# Shaping a nanobody against a Bacteroidota acyl carrier protein

The target, an acyl carrier protein from Bacteroidota: MDKSQKLDEVMALALSVPLEEINDDLAYQSIPEWDSMSHMVLMTELETAFGISIETDDMLEMNTMPKVREILQKYGVMQTN

The starting binder, a nanobody (VHH) of 120 residues: DVQLVESGGGLVQPGGSLRLSCAASGDFSILFEMGWYRQAPGKQRELVATILVLGTTDYADSVKGRFTISRDNAKNTVYLQMNSLRPEDTAVYYCNAEVLGRGEPPEDYWGQGTLVTVSS

Here is the predicted structure of the unmutated complex.
């Protein structure tokens, strides 16, 4: 399975939104479902799904879909495109 | 602990169809990824198809257009519909599931396998 497809489904599950809401325009506070509380839940769900421990500074930077993918590449769990 | 039980294998003529099922049971939170792998005699186990919890699918090139993977999340069951079967599809088919737990790395589980034989 493409790791980007896995990421999209994790995002949709964690934010409780349809998979169609997961696109390159999705960002922190771009939809009401992605706020400060759900962001911390989302970070925990990403750690679980990819088997990694994300540093706090990186969690704060993961506020758009492109940045989420970029930082997950840093942790070795995302394919380069 | 998670158990995967495959069924639906058997002997079929070329061009025929089979439907495999794999039911998951046990103590798990989320069956995030389920899939089918196969191993023919003398060959390495290879991916056939996978499906994620929300329905995203992926197929090996050799089976695209002939096989369809699906899942029923209410029954914790994954299916593989195999059409236009060829002798090259002869293999033991294994069910795989990736289970997510809170605060734990993902865990993979495997079924015991079900034999599919495609022969005249």
């Amino acid at each position: 399975m493409d790791k980007s497809q896995k990421l999209d489904e994790v995002m949709a599950l964690a934010l409780s939104v349809p998979l169609e809401e997961i696109n390159d325009d999705l960002a922190y506070q771009s939809i009401p479902e992605w706020d400060s509380m759900s962001h911390m839940v989302l970070m925990t769900e990403l750690e679980t799904a990819f088997g990694i421990s994300i540093e706090t500074d990186d969690m704060l930077e993961m506020n758009t879909m492109p940045k989420v993918r970029e930082i997950l590449q840093k942790y070795g769990v995302m394919q380069t495109n | 602990d998670v158990q995967l039980v495959e069924s639906g294998g058997g002997l079929v003529q070329p061009g025929g169809s089979l439907r495999l099922s794999c039911a998951a049971s046990g103590d798990f939170s989320i069956l995030f990824e389920m899939g089918w792998y196969r191993q023919a005699p003398g060959k390495q186990r290879e991916l056939v198809a996978t499906i994620l919890v929300l329905g995203t699918t992926d197929y090996a090139d050799s089976v695209k257009g002939r096989f369809t993977i699906s899942r029923d999340n209410a029954k914790n069951t994954v299916y593989l519909q195999m059409n236009s079967l060829r002798p090259e599809d002869t293999a033991v088919y294994y069910c795989n599931a990736e289970v997510l737990g809170r605060g734990e790395p993902p865990e993979d589980y495997w079924g015991q396998g079900t034999l599919v034989t495609v022969s005249s």

Residues are numbered sequentially along each chain, without an antibody numbering scheme. The site is mostly helical. One stretch of the target presents Gln5, Lys6, Glu9, Val10 and Leu13, with Met1 in a loop nearby, and another presents Thr48, Ala49 and Phe50, followed by Gly51 in a loop.

Of the nanobody's three binding loops, CDR1 lays Phe32 against the first stretch, CDR2 gathers around target Glu9, and CDR3 reaches target Lys6 and Ala49. All structures and binding effects here are computed predictions, not experimental findings. Each round makes one or more swaps in the baseline, the best design so far.

## CDR1 and CDR2 along the first helix

Round 1 is F32N+L100F. Binder Phe32 rests against target Lys6, Glu9, Val10 and Leu13, while binder Leu100 sits on target Ala49. Predicted binding is reduced. The variant cannot be placed reliably, so its contacts are unknown. A small polar asparagine probably covers the nonpolar patch less well than a phenyl ring, although extra bulk at 100 could also be responsible.

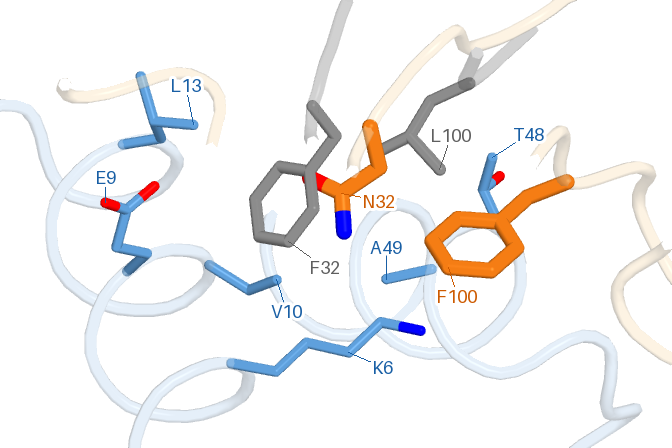
F32N+L100F near target Lys6, Glu9, Val10, Leu13 and Ala49, with old side chains in gray, new ones in orange and target residues in blue. Only one of the repeated predictions is pictured each time, with dashes for its possible hydrogen bonds; a bond that most other predictions lack is treated as absent in the text.

Round 2 tries I51L+D58V in CDR2. Ile51 only grazes target Met1, and Asp58 lies against it. The pair reduces predicted binding and yields no trustworthy arrangement of the complex. Valine removes a polar group at the interface, while leucine branches differently from isoleucine and might shift the loop's base. Their effects cannot be separated.

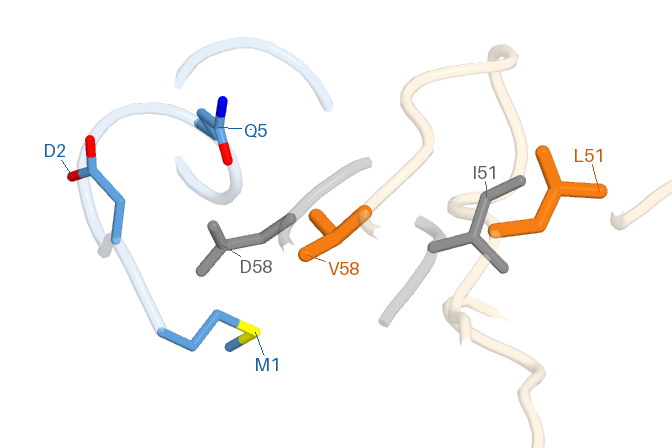
I51L+D58V beside target Met1, Asp2 and Gln5.

Round 3 combines F32I+T57N. The Phe32 ring covers target Val10 and Leu13 along with Lys6 and Glu9, and binder Thr57 brushes target Met1 and Gln5. Predicted binding is reduced here, with the new contacts unresolved. Isoleucine is hydrophobic but lacks a broad, flat face, so shape may matter at 32, unless the loss comes from T57N.

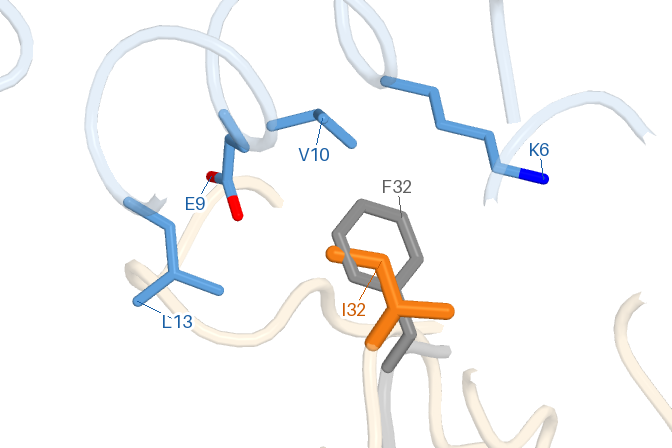
F32I among target Lys6, Glu9, Val10 and Leu13.

In round 4, F32L+L52G replaces the same ring together with binder Leu52, which contacts target Met1 and Glu9. The result is reduced predicted binding, without a dependable structure. Both swaps plausibly give up buried surface, and glycine may also loosen CDR2, making the loop more costly to order on binding.

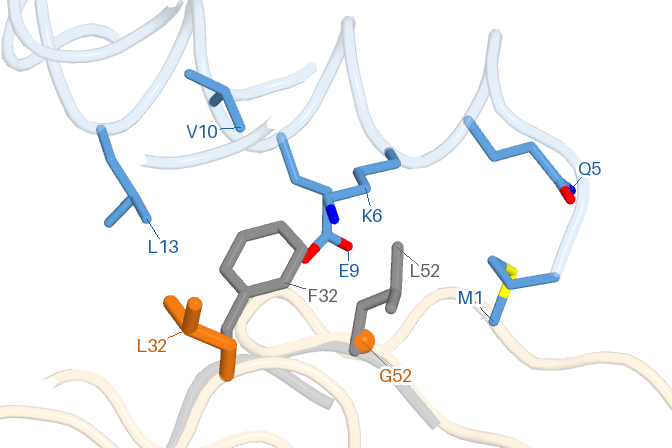
F32L+L52G overlaid on the earlier design's pose, with target Met1, Lys6, Glu9, Val10 and Leu13.

Round 5 makes L54I+P105H. Binder Leu54 hydrogen-bonds to target Glu9 through its backbone and leans on Glu9 and Leu13; binder Pro105 just reaches target Gly51. Predicted binding is reduced, and the starting design remains the baseline. The variant's placement is uncertain. Isoleucine branches next to the backbone and might disturb the turn around Glu9, but losing proline's rigidity is another candidate.

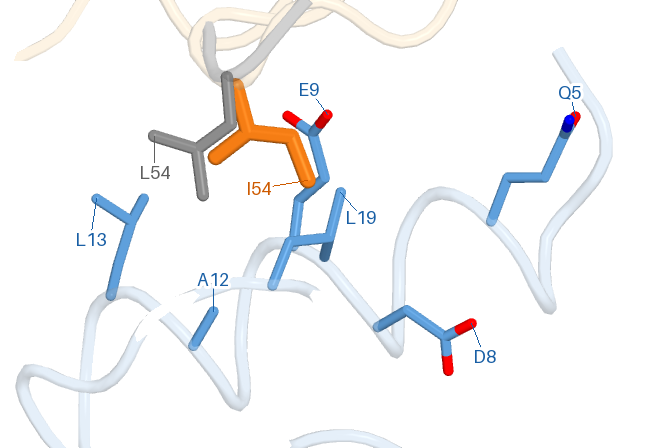
L54I overlaid on the earlier design's pose, near target Glu9, Ala12, Leu13 and Leu19.

Round 6 is the single swap V53R. Binder Val53 makes a backbone hydrogen bond to target Glu9 and contacts Leu13. Predicted binding is improved, and V53R enters the baseline. Arg53 keeps both interactions, so the contacts alone do not explain the gain. Its long carbon stem can still lie against Leu13, and its positive charge plausibly suits the acidic surroundings of Glu9.

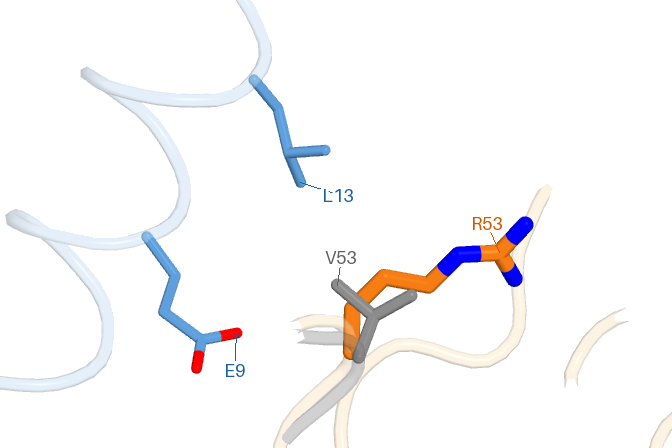
V53R next to target Glu9 and Leu13.

## CDR3 and the surface from Lys6 to Ala49

Round 7 brings R102P+D108Y to CDR3, where neither old residue has a persistent contact with the target. Together they improve predicted binding, and both are carried forward. Pro102 skims target Thr48, while Tyr108 finds no lasting partner. So little contact hardly accounts for the result. Proline may steady the loop, but neither swap can be credited alone.

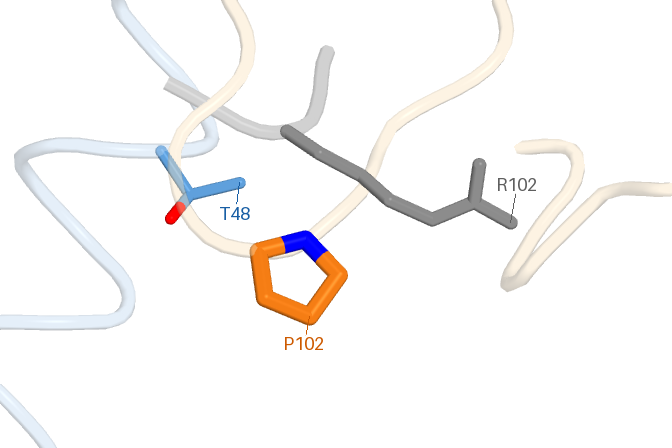
R102P near target Thr48.

Round 8 tests F32Y+E98I. Binder Phe32 lies on its patch between target Lys6 and Leu13, and binder Glu98 forms a salt bridge with that same Lys6. Predicted binding is greatly reduced, and no reliable complex emerges. Isoleucine cannot pair with lysine's charge, and tyrosine may push a hydroxyl into nonpolar surroundings. Either could be costly.

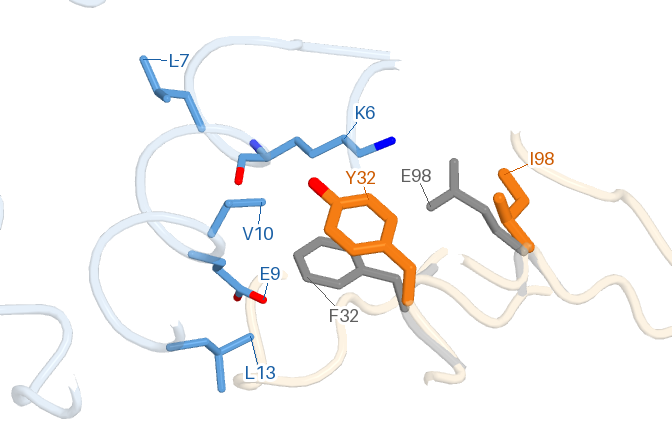
F32Y+E98I superimposed on the earlier design's pose, with target Lys6, Leu7, Glu9, Val10 and Leu13.

Round 9, E98Y+L100T, changes the binder's salt bridge partner for target Lys6 and the leucine resting on target Ala49. A large reduction in predicted binding follows, with the new contacts undetermined. Rounds 8 and 9 both remove the negative charge at 98, which suggests the salt bridge matters without proving it. Threonine also offers Ala49 less nonpolar surface than leucine does.

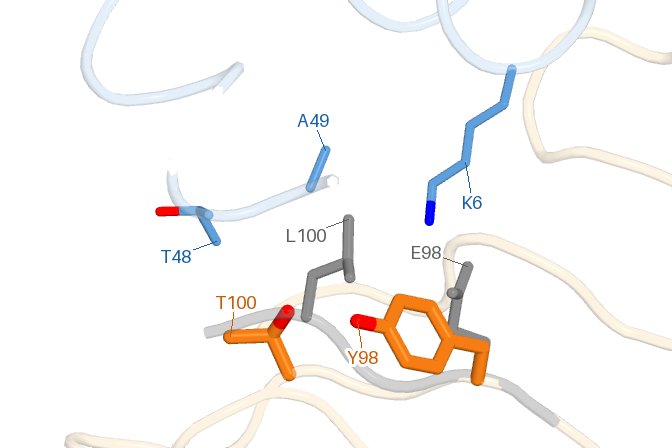
E98Y+L100T superimposed on the earlier design's pose, with target Lys6, Thr48 and Ala49.

## CDR2 from Met1 to Leu13

Round 10 makes D58N alone. In this baseline, binder Asp58 has only a glancing contact with target Met1. Predicted binding is essentially unchanged, so Asp58 stays. Asn58 does gain a hydrogen bond to target Gln5. An exposed hydrogen bond often replaces one to water, which may be why it brings no clear benefit.

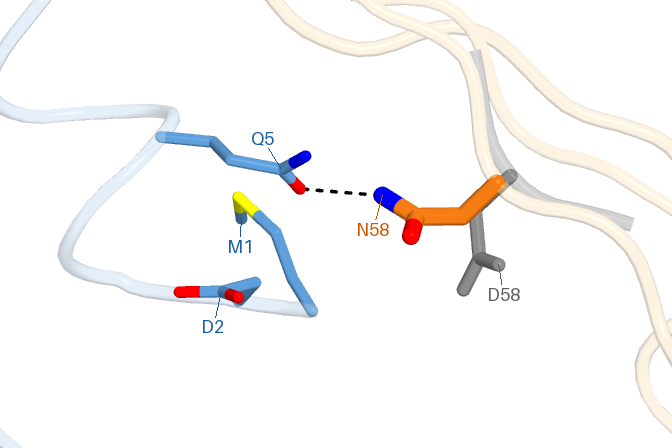
D58N beside target Met1, Asp2 and Gln5.

Round 11 is L52N+L54F. Binder Leu52 now lies along target Gln5, Lys6 and Glu9, while Leu54 contacts target Glu9 and Leu13 and keeps its backbone bond to Glu9. These swaps sharply reduce predicted binding, leaving no credible placement. Even polar target residues have carbon stems, which leucine probably covers better than asparagine. A phenyl ring at 54 might also crowd the turn.

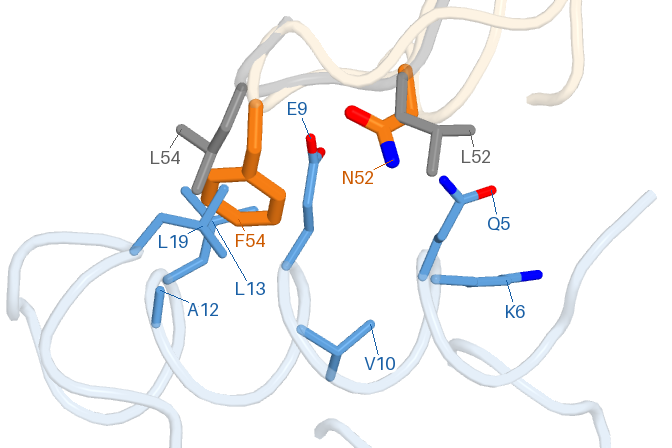
L52N+L54F laid onto the earlier design's pose, near target Gln5, Lys6, Glu9 and Leu13.

## The CDR1 and CDR3 rim

Round 12 introduces E33D+G101N. Binder Glu33 lightly touches target Met1, and Gly101 does the same at target Thr48. Predicted binding is improved, and both swaps join the baseline. Asp33 and Asn101 make the same faint contacts as before, leaving the gain unexplained. A shorter acid beside Phe32 or a less flexible CDR3 could help position the residues that do engage the target.

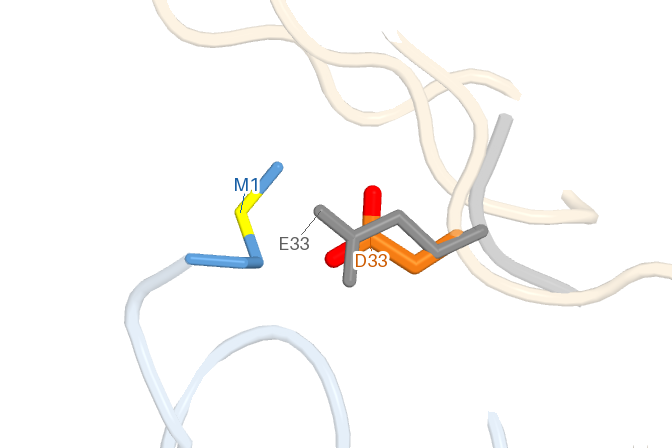
E33D near target Met1.

In round 13, E104S replaces a binder glutamate that grazes target Thr48. Predicted binding stays about the same, and the swap is not kept. Ser104 grazes Thr48 too, suggesting that neither length nor charge counts for much here.

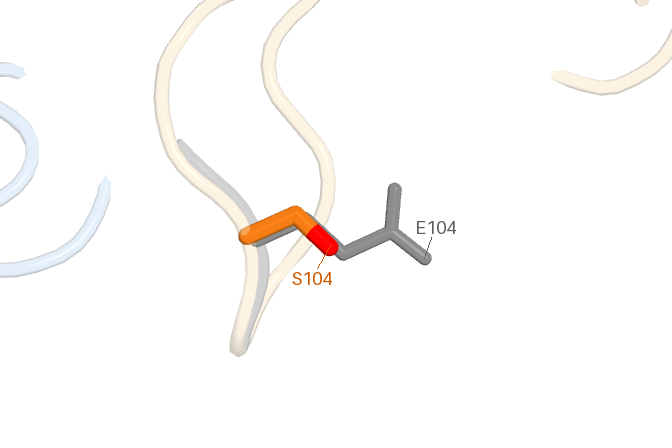
E104S, with no target residue close enough to draw.

Round 14 tries E107Q at a CDR3 position without a stable target contact. It leaves predicted binding effectively unchanged, and Glu107 remains. Gln107 is equally unengaged, so removing this charge probably alters little that the target encounters.

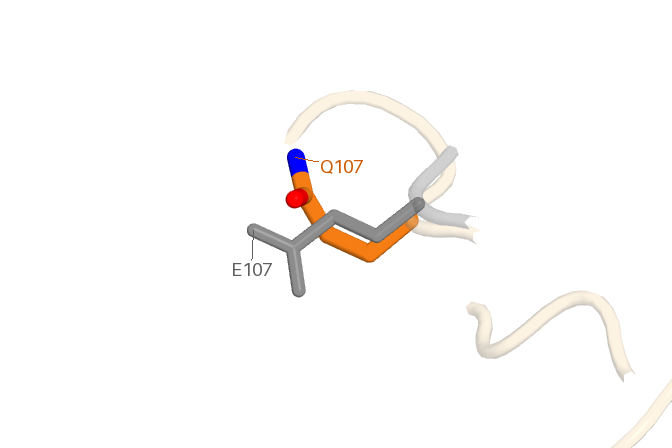
E107Q, with no target residue within drawing range.

Round 15 makes S29G in CDR1, where Ser29 has no consistent partner on the target. There is no appreciable change in predicted binding, and the baseline keeps serine. Gly29 also lacks a partner, and any added backbone freedom appears to be tolerated.

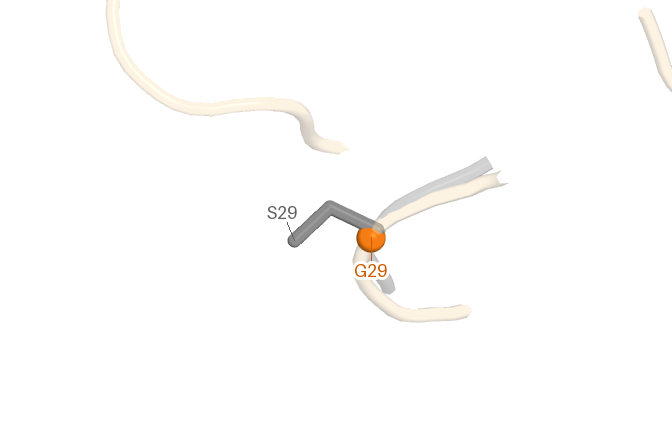
S29G, with no target residue near enough to appear.

## Around Met1 and Ala49

Round 16 joins two earlier swaps as S29G+D58N. Binder Ser29 still has no steady partner, while Asp58 rests against target Met1 in this baseline. Predicted binding is about unchanged, and neither swap is adopted. Gly29 stays unengaged and Asn58 again hydrogen-bonds to target Gln5. Two individually neutral swaps show no sign of cooperating.

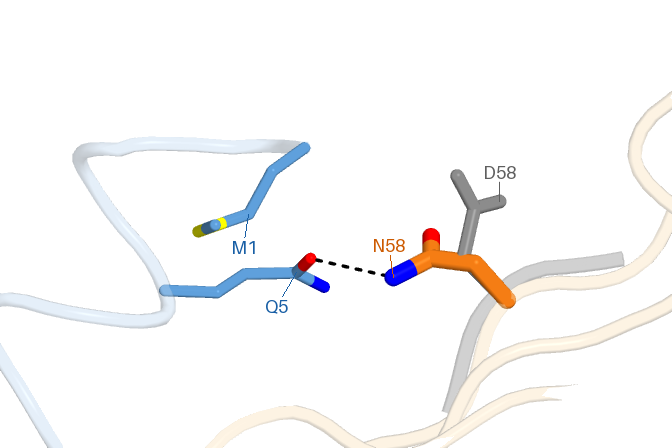
D58N with target Met1 and Gln5.

Round 17 applies T50G+L52N. Binder Thr50 brushes target Met1, and Leu52 spreads across target Met1, Gln5, Lys6 and Glu9. Predicted binding is strongly reduced, and the variant's contacts cannot be assigned. Lost nonpolar packing at 52 would fit rounds 4 and 11 as well, although each includes a second swap. Here, glycine at 50 may also weaken the strand supporting CDR2.

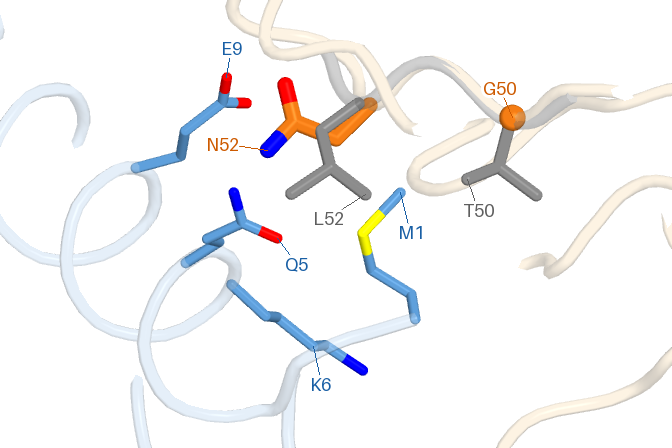
T50G+L52N laid onto the earlier design's pose, with target Met1, Gln5, Lys6 and Glu9.

Round 18 is L100E+P105L. Binder Leu100 sits against target Ala49, and Pro105 skims target Gly51. The outcome is a steep reduction in predicted binding, so the baseline stands. With no dependable structure, the reasons are inferred: a charged glutamate is a poor match for alanine's methyl group, and removing proline may relax CDR3.

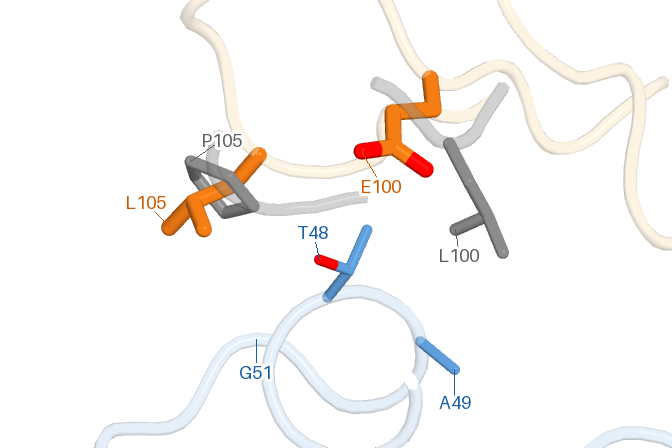
L100E+P105L overlaid on the earlier design's pose, with target Thr48, Ala49 and Gly51.

## The whole interface

The best design overall carries E33D+V53R+G101N+R102P+D108Y: DVQLVESGGGLVQPGGSLRLSCAASGDFSILFDMGWYRQAPGKQRELVATILRLGTTDYADSVKGRFTISRDNAKNTVYLQMNSLRPEDTAVYYCNAEVLNPGEPPEYYWGQGTLVTVSS

Its predicted binding is greatly improved over the start, and its interface is modelled with moderate confidence. The original contacts persist. In addition, binder Leu52 reaches target Gln5 and Lys6, and binder Pro106 lies against target Phe50.

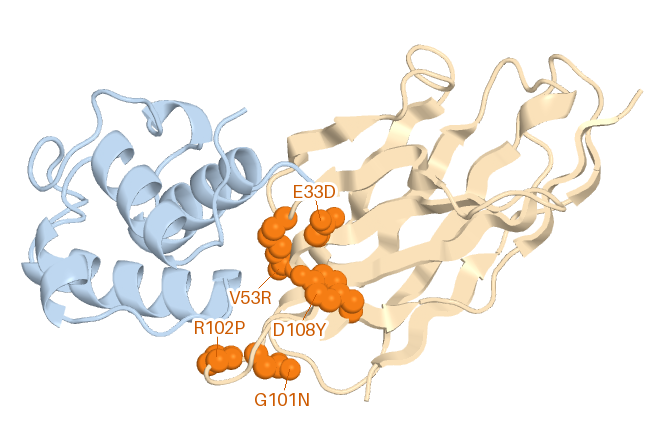
The final complex, with the target in pale blue, the binder in pale orange and side chains that differ from the start as orange spheres.

On this target, the predictions favor nonpolar cover for the first helix: a phenyl ring at binder position 32 and leucines at 52 and 54. They favor a CDR2 turn that holds target Glu9 through the backbone of residues 53 to 56 and the Thr56 side chain. Arginine at 53 is the only gain traced to a single swap. In CDR3, they favor an acid at 98 facing target Lys6 and a leucine at 100 on target Ala49.

The rim offers more freedom. Pro102 with Tyr108, and Asp33 with Asn101, are favored as pairs, while the swaps tried at binder positions 29, 104 and 107 make little difference, as does asparagine at 58. The predictions argue against making the nonpolar contacts smaller or polar, reshaping them even conservatively, removing the charge at 98, or replacing Pro105. These cautions all come from paired swaps, so the share of each position remains uncertain.